# Antibody substitutions against a FeoC-like transcriptional regulator

The target is a FeoC-like transcriptional regulator from an unclassified Thioalkalivibrio.

Target sequence: MLLSRLTDYLAHRGRASLREIALGVEADPGALRGMLSLLERKGCVRRLGADQRCSECTRCPAGTTEVYEWCGSALQ

Starting antibody Fv, numbered sequentially along each chain: VH: EVQLVESGGGLVQPDGSLRLSCAVSGYSSSDFLSLNWIRQTPGKGLEWVASVFAEGYTDYNPSVKGRITISRDGSKNTFYLQMNSLRAEDTAVYYCAKALYRGLTRLFDVWGQGTLVTVSS VL: DIQLTQSPSSLSASVGDRVTITCRASKSLRFFGKNVLNWYQQKPGRAPKLLIYAASNLQSGVPSRFSGSGSGTHFTLTISSLQPEDFATYYCQQYDKYLYTFGQGTKVEIK

Backbone model:
């Protein structure tokens, strides 16, 4: 199931961009965004501030400004 | 092709400070992840020190956290390692290295030549 | 933290010999059906150079006499016919949750 693959990926990686996640779980970034939003609402992951880098970068590759961090067992 | 060149090594007194520089030339690939400092001593071998990610986040080895800062000059192709409160155990050859994501692993594909930091009394 | 232990710490070999180096991890390195362990070669006075990624994939430009294998907690690097330029120190490396770690190294010396 893609959702469990996504959670397992982030739990092992700690922090990863959407691009790295998509390559690792072999899934479309669009499909992953929906699942990541769900996990964020549940407190399992948090999206890190893309604004910290995009204010300086006019050519951020797709997925490099979408960084997610595993919130860990403390939230489960 | 990416090339990395370190500078700024030398002799420093205990509790002193030193800033290392890494000049980066060439262009990043789409699998680019981070710029890193890795140090090497005969006793501890290779030890990862710090990363600065493409997204601007930084990570540090717990052994150096609080004394060492990695940073990047956004207008220059240079990144730095600021080392404060230096101790004898910080004596090492310091490499800068480029990390990428490949085959489900994070790895270092390009390394600089290294710069020696010696902390002596 | 995952610890990587290499064996032997050093070995002596002759040109043409088959050389095998092992790396043992304190915890399984299996991740999504792959084994996420890398190998590097370092010659004296030089920076490390990537040889093998994800246990068994040969980096571009690395001679085919190098190969990697293993899974879980036990990994090997093999040099099928040792050449003069292969006398060096070899390191395994992994990444897990914010931390890169290396094995202590295996020095391959001329007999």
């Amino acid at each position: 199931m893609l959702l469990s693959r996504l959670t397992d990926y982030l739990a092992h990686r700690g922090r990863a961009s959407l691009r790295e996640i998509a390559l690792g779980v072999e899934a479309d970034p669009g499909a992953l965004r929906g699942m990541l939003s769900l996990l964020e609402r549940k407190g399992c992951v948090r999206r890190l501030g893309a604004d910290q880098r995009c204010s300086e970068c006019t050519r951020c590759p797709a997925g490099t400004t979408e960084v997610y961090e595993w919130c860990g067992s403390a939230l489960q | 092709e990416v090339q990395l060149v370190e500078s700024g090594g030398g002799l420093v007194q205990p509790d002193g400070s030193l800033r290392l520089s890494c000049a980066v030339s060439g262009y990043s690939s789409s699998d680019f992840l981070s710029l890193n400092w890795i140090r090497q001593t005969p006793g501890k071998g290779l030890e990862w020190v710090a990363s600065v990610f493409a997204e601007g986040y930084t990570d540090y080895n717990p052994s150096v956290k609080g004394r060492i800062t990695i940073s990047r000059d956004g207008s220059k192709n240079t990144f730095y390692l600021q080392m404060n409160s230096l101790r004898a155990e910080d004596t090492a050859v310091y490499y800068c290295a480029k990390a990428l994501y490949r085959g489900l692993t994070r790895l270092f594909d390009v390394w600089g030549q290294g710069t020696l930091v010696t902390v002596s009394s | 933290d995952i610890q990587l232990t290499q064996s032997p710490s050093s070995l002596s070999a002759s040109v043409g010999d088959r050389v095998t180096i092992t790396c043992r991890a304190s915890k399984s390195l299996r991740f999504f059906g792959k084994n996420v362990l890398n190998w590097y070669q370092q010659k004296p006075g030089r920076a490390p150079k990537l040889l093998i990624y994800a246990a068994s994939n040969l980096q571009s430009g690395v001679p085919s006499r190098f190969s990697g294998s293993g899974s879980g907690t036990h990994f090997t690097l093999t040099i099928s016919s040792l050449q003069p330029e292969d006398f060096a120190t070899y390191y395994c490396q992994q990444y897990d949750k914010y931390l890169y770690t290396f094995g202590q190294g295996t020095k391959v010396e001329i007999k």

All structures and binding effects here are computed from modelled interfaces, not measured.

Design 1. Heavy-chain S30I with light-chain N57T is predicted to be strongly deleterious. Heavy-chain S30, in CDR-H1, only grazes target R19, and light-chain N57, in CDR-L2, has no stable contact. The variant cannot be placed reliably, and those sparse contacts do not explain why. The starting antibody remains the working design.

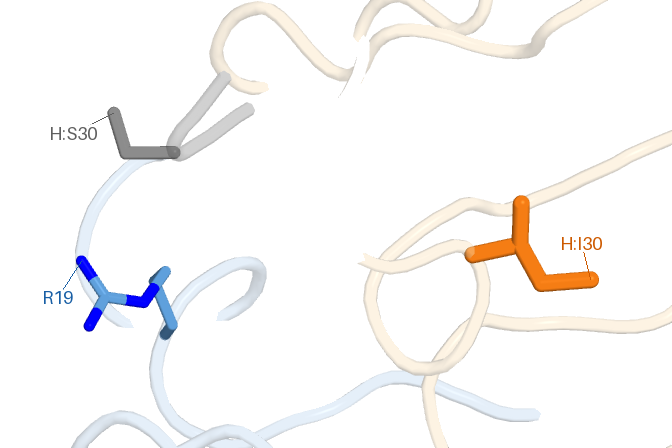
Heavy-chain S30I near target R19, overlaid on the earlier pose, with the old side chain gray, the new one orange and target residues blue. Dashes in these pictures mark polar contacts in a single prediction; the text goes by what most predictions agree on, which may be fewer bonds.

Design 2. With heavy-chain G56A and light-chain D96L, predicted binding is weaker. Heavy-chain position 56 stays clear of the target, while the CDR-L3 leucine rests against target H12, which the aspartate only brushed. However, the antibody shifts and heavy-chain D59 loses its salt bridge to target R15, among other CDR-H2 contacts. These losses may outweigh the gains, and neither substitution is kept.

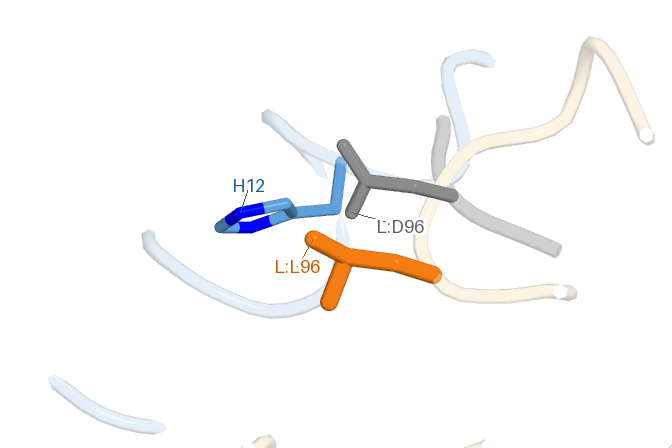
Light-chain D96L beside target H12, with the old binder overlaid on the new pose.

Design 3. The combination of heavy-chain S30D and light-chain Y95K underperforms in silico. The aspartate, like the serine, hardly reaches target R19. In CDR-L3, light-chain Y95 lies against target R13, but lysine keeps little of that contact, plausibly because the two positive charges repel. Light-chain Y98 also leaves target G14 and R15. The working design stands.

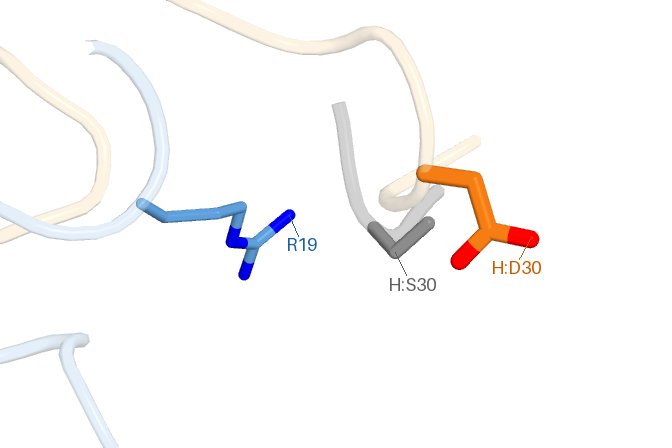
Heavy-chain S30D near target R19.

Design 4. Heavy-chain A54D and D59E, both in CDR-H2, have a negative predicted effect. The new aspartate makes only a glancing contact with target R19. Glutamate preserves the charge at heavy-chain position 59, yet the salt bridge to target R15 disappears as the pose moves. That pairing may depend on side-chain length as well as charge. Both substitutions are dropped.

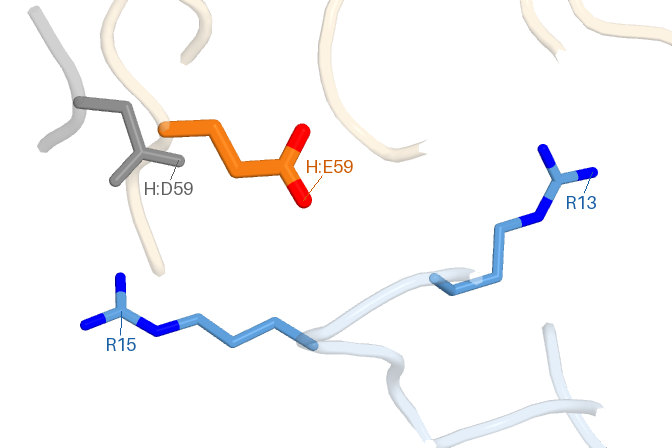
Heavy-chain D59E with target R13 and R15.

Design 5. Heavy-chain Y57K plus R106K is predicted to destabilize the complex severely. In the working design, heavy-chain Y57 covers target L48 and V67 and hydrogen-bonds to the backbone of target G49. Heavy-chain R106, in CDR-H3, forms a salt bridge with target E20 and a hydrogen bond to the target R15 backbone. The lysines may be unable to replace these interactions, but the variant has no dependable pose to inspect and is discarded.

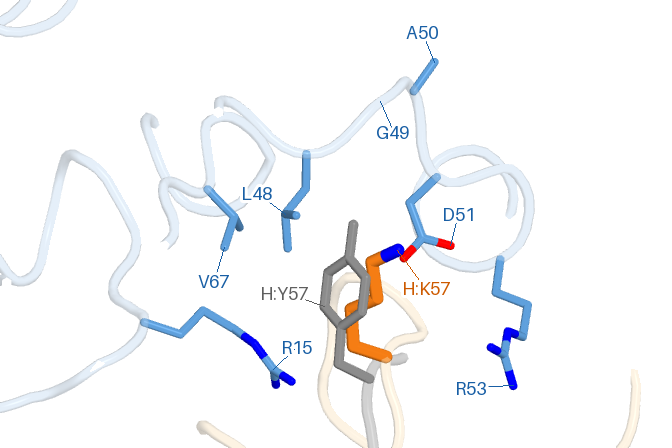
Heavy-chain Y57K with target R15, L48, G49, A50, D51, R53 and V67.

Design 6. Pairing heavy-chain G56K with light-chain Y95F makes predicted binding much weaker. Phenylalanine retains the ring that lies against target R13 but lacks the hydroxyl. Lysine adds bulk and charge where a glycine, though not in contact, may help CDR-H2 turn. The modelled complex is too uncertain to separate these possibilities, and the working design is unchanged.

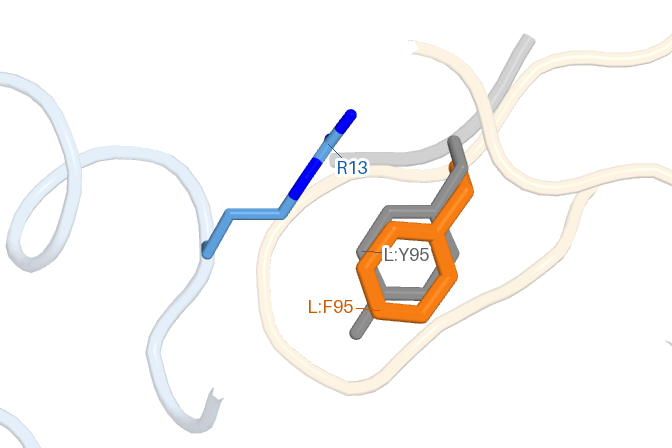
Light-chain Y95F beside target R13.

Design 7. Heavy-chain Y101L together with light-chain Y98H is predicted to be deleterious. In CDR-H3, the tyrosine spans E20 and L23 on a target helix, whereas leucine reaches only E20. In CDR-L3, histidine still meets target G14 and R15 but loses the hydrogen bond to target E69. The pose shifts, and shorter reach may be costly at either site. Neither is retained.

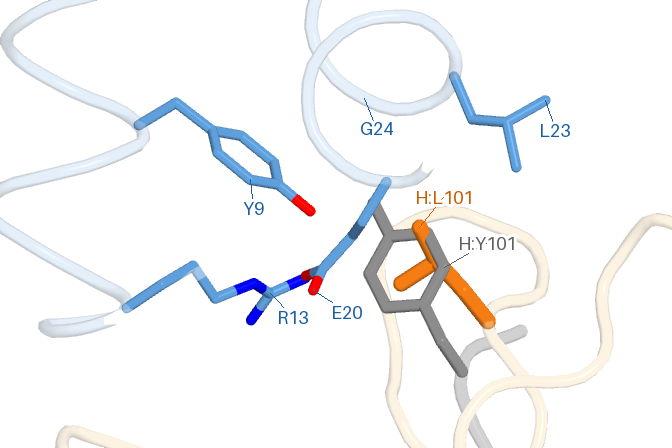
Heavy-chain Y101L with target Y9, R13, E20, L23 and G24.

Design 8. For heavy-chain Y57N and Y101H, the predicted effect is negative. Asparagine keeps the contact with target V67 but gives up target L48 and G49. Histidine touches target E20 and misses L23. Each smaller, polar side chain lets go of a target leucine, suggesting a loss of useful hydrophobic burial. The starting antibody is still the working design.

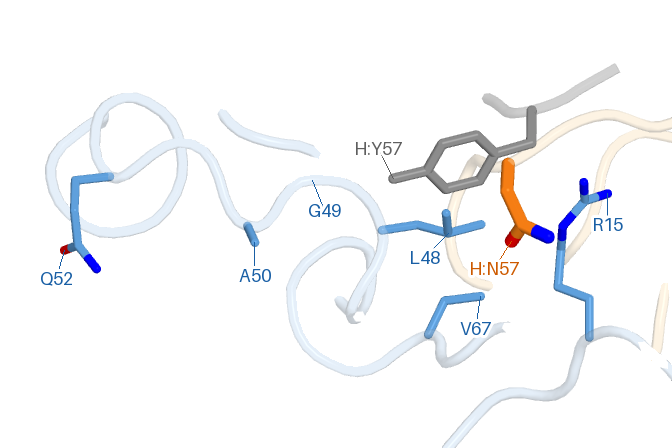
Heavy-chain Y57N with target R15, L48, G49, A50, Q52 and V67.

Design 9. Heavy-chain R106H with light-chain D96Y outperforms the working design in silico. The arginine paired with target E20 but also sat close to the like charge of target R13. Histidine, usually neutral, hydrogen-bonds to target E20 and probably relieves that repulsion. The new tyrosine lies against target H12, and its backbone hydrogen-bonds to target R13. As the pose adjusts, heavy-chain Y57 gains packing and a hydrogen bond with target R15. The substitutions cannot be credited separately, and both enter the working design.

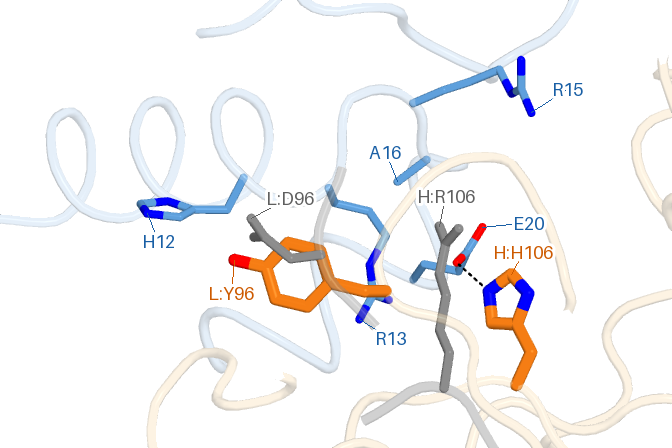
Heavy-chain R106H and light-chain D96Y with target H12, R13, R15, A16 and E20.

Design 10. Adding heavy-chain Y101F and light-chain R30N is predicted to be beneficial. In the current pose, heavy-chain Y101 hydrogen-bonds to target Y9 and contacts target E20 and L23. Phenylalanine gives up that bond but nestles against target Y9, E20, L23 and G24, so a nonpolar ring appears to suit this surface. Light-chain position 30 has no stable contact before or after, though removing its charge could contribute. Both are carried forward.

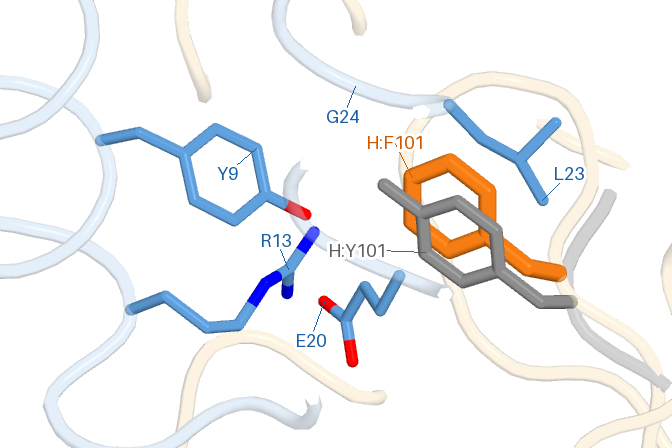
Heavy-chain Y101F with target Y9, R13, E20, L23 and G24.

Design 11. Light-chain F31A and F32I, in CDR-L1, greatly weaken predicted binding. Between them, the phenylalanines cover D8, Y9, H12 and R13 along a target helix. Alanine retains only target H12, and isoleucine only target D8 and Y9. The antibody moves and loses CDR-H2 contacts too, suggesting that the broad rings help hold its orientation. Design 10 remains the working design.

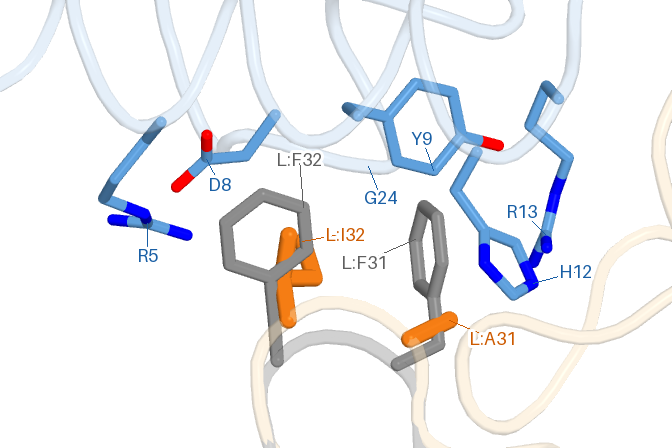
Light-chain F31A and F32I with target R5, D8, Y9, H12, R13 and G24, the old binder overlaid on the new pose.

Design 12. The predicted effect of heavy-chain F101N with light-chain F31D is strongly negative. Both original rings lean on target Y9, with the heavy-chain ring also meeting target L23 and the light-chain ring target H12 and R13. Small polar replacements would be expected to strip away much of this packing. No credible placement emerges, and the pair is rejected.

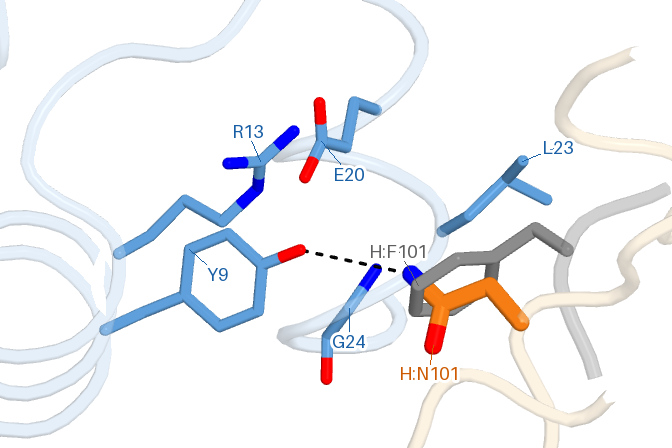
Heavy-chain F101N with target Y9, R13, E20, L23 and G24.

Design 13. Heavy-chain D59F plus light-chain F32T underperforms by a wide margin in silico. The new phenylalanine rests on target R15 but cannot replace the salt bridge. Threonine loses the ring's contacts with target D8, Y9 and H12. In the shifted pose, heavy-chain Y57 also leaves target R15. Two separate anchors appear to be compromised, and neither substitution is kept.

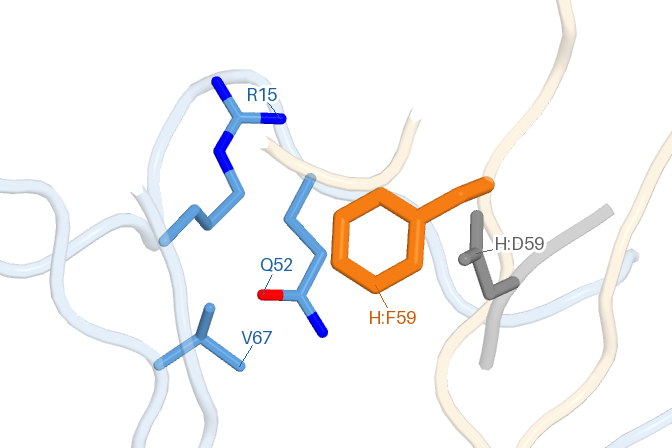
Heavy-chain D59F with target R15, Q52 and V67.

Design 14. Heavy-chain L33R and light-chain Y95N are predicted to destabilize the complex substantially. In CDR-H1, arginine turns a faint contact with target E20 into a salt bridge. Asparagine keeps the backbone hydrogen bond to target R13 but loses the tyrosine's packing there. The pose changes, breaking heavy-chain hydrogen bonds to target R15, R19 and A50. The new charge pair seems insufficient compensation, and the working design stands.

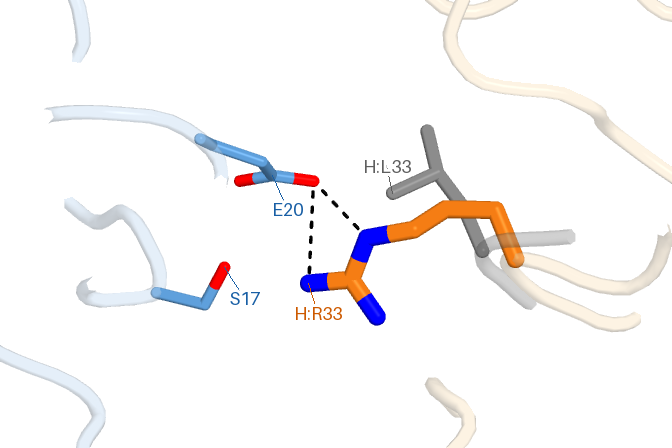
Heavy-chain L33R with target S17 and E20, the old binder overlaid on the new pose.

Design 15. With heavy-chain Y57L and F101M, predicted binding is far weaker. Methionine touches the same target residues as phenylalanine. Leucine contacts target A16 and V67 but abandons target R15, L48 and Q52, and in the altered pose heavy-chain T58 loses a hydrogen bond to target A50. The contacts point toward the missing tyrosine, although the flexible methionine may share the cost. Both are discarded.

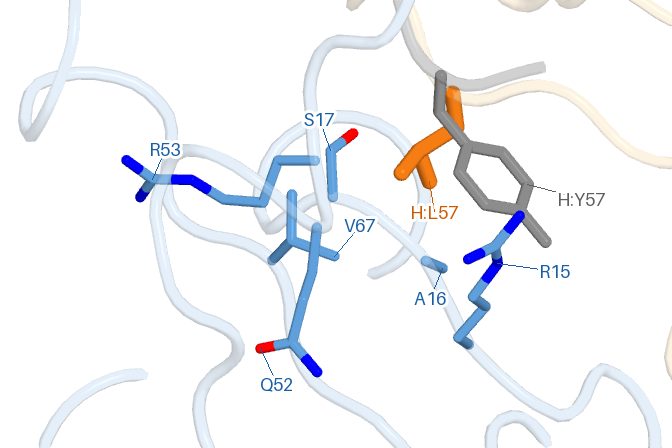
Heavy-chain Y57L with target R15, A16, S17, Q52, R53 and V67, the old binder overlaid on the new pose.

Design 10 is the best overall, carrying heavy-chain Y101F and R106H and light-chain R30N and D96Y. Its predicted binding is much stronger than that of the starting antibody, and its interface is modelled with confidence.

Final sequence: VH: EVQLVESGGGLVQPDGSLRLSCAVSGYSSSDFLSLNWIRQTPGKGLEWVASVFAEGYTDYNPSVKGRITISRDGSKNTFYLQMNSLRAEDTAVYYCAKALFRGLTHLFDVWGQGTLVTVSS VL: DIQLTQSPSSLSASVGDRVTITCRASKSLNFFGKNVLNWYQQKPGRAPKLLIYAASNLQSGVPSRFSGSGSGTHFTLTISSLQPEDFATYYCQQYYKYLYTFGQGTKVEIK

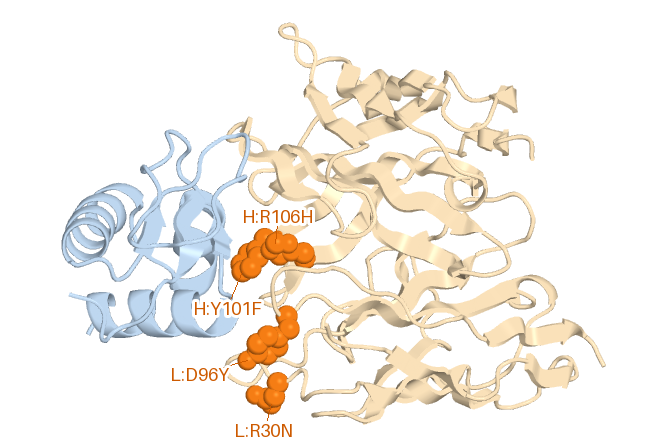
The final complex, with the target pale blue, the binder pale orange and side chains that differ from the start as orange spheres.

The predictions favor aromatic coverage of the target's helices, though every substitution was tested in a pair and individual preferences are inferred. Light-chain F31 and F32 cover target D8, Y9, H12 and R13, while heavy-chain F101 spans target Y9, E20, L23 and G24. Around target R13, the favored arrangement has tyrosines at light-chain positions 95 and 96 and histidine at heavy-chain position 106, which can hydrogen-bond to target E20 without a fixed positive charge.

At target R15, the predictions favor the short acidic side chain of heavy-chain D59, supported by light-chain Y98 and heavy-chain Y57. That heavy-chain tyrosine also reaches target L48, Q52 and V67, combining a broad ring with a hydrogen-bonding tip.

The models argue against replacing these rings with smaller or aliphatic side chains, placing positive charge beside target R13, or disturbing the salt bridge to target R15. They also favor leaving heavy-chain S30 and G56 alone, since every design that altered them fared worse despite their limited direct contact.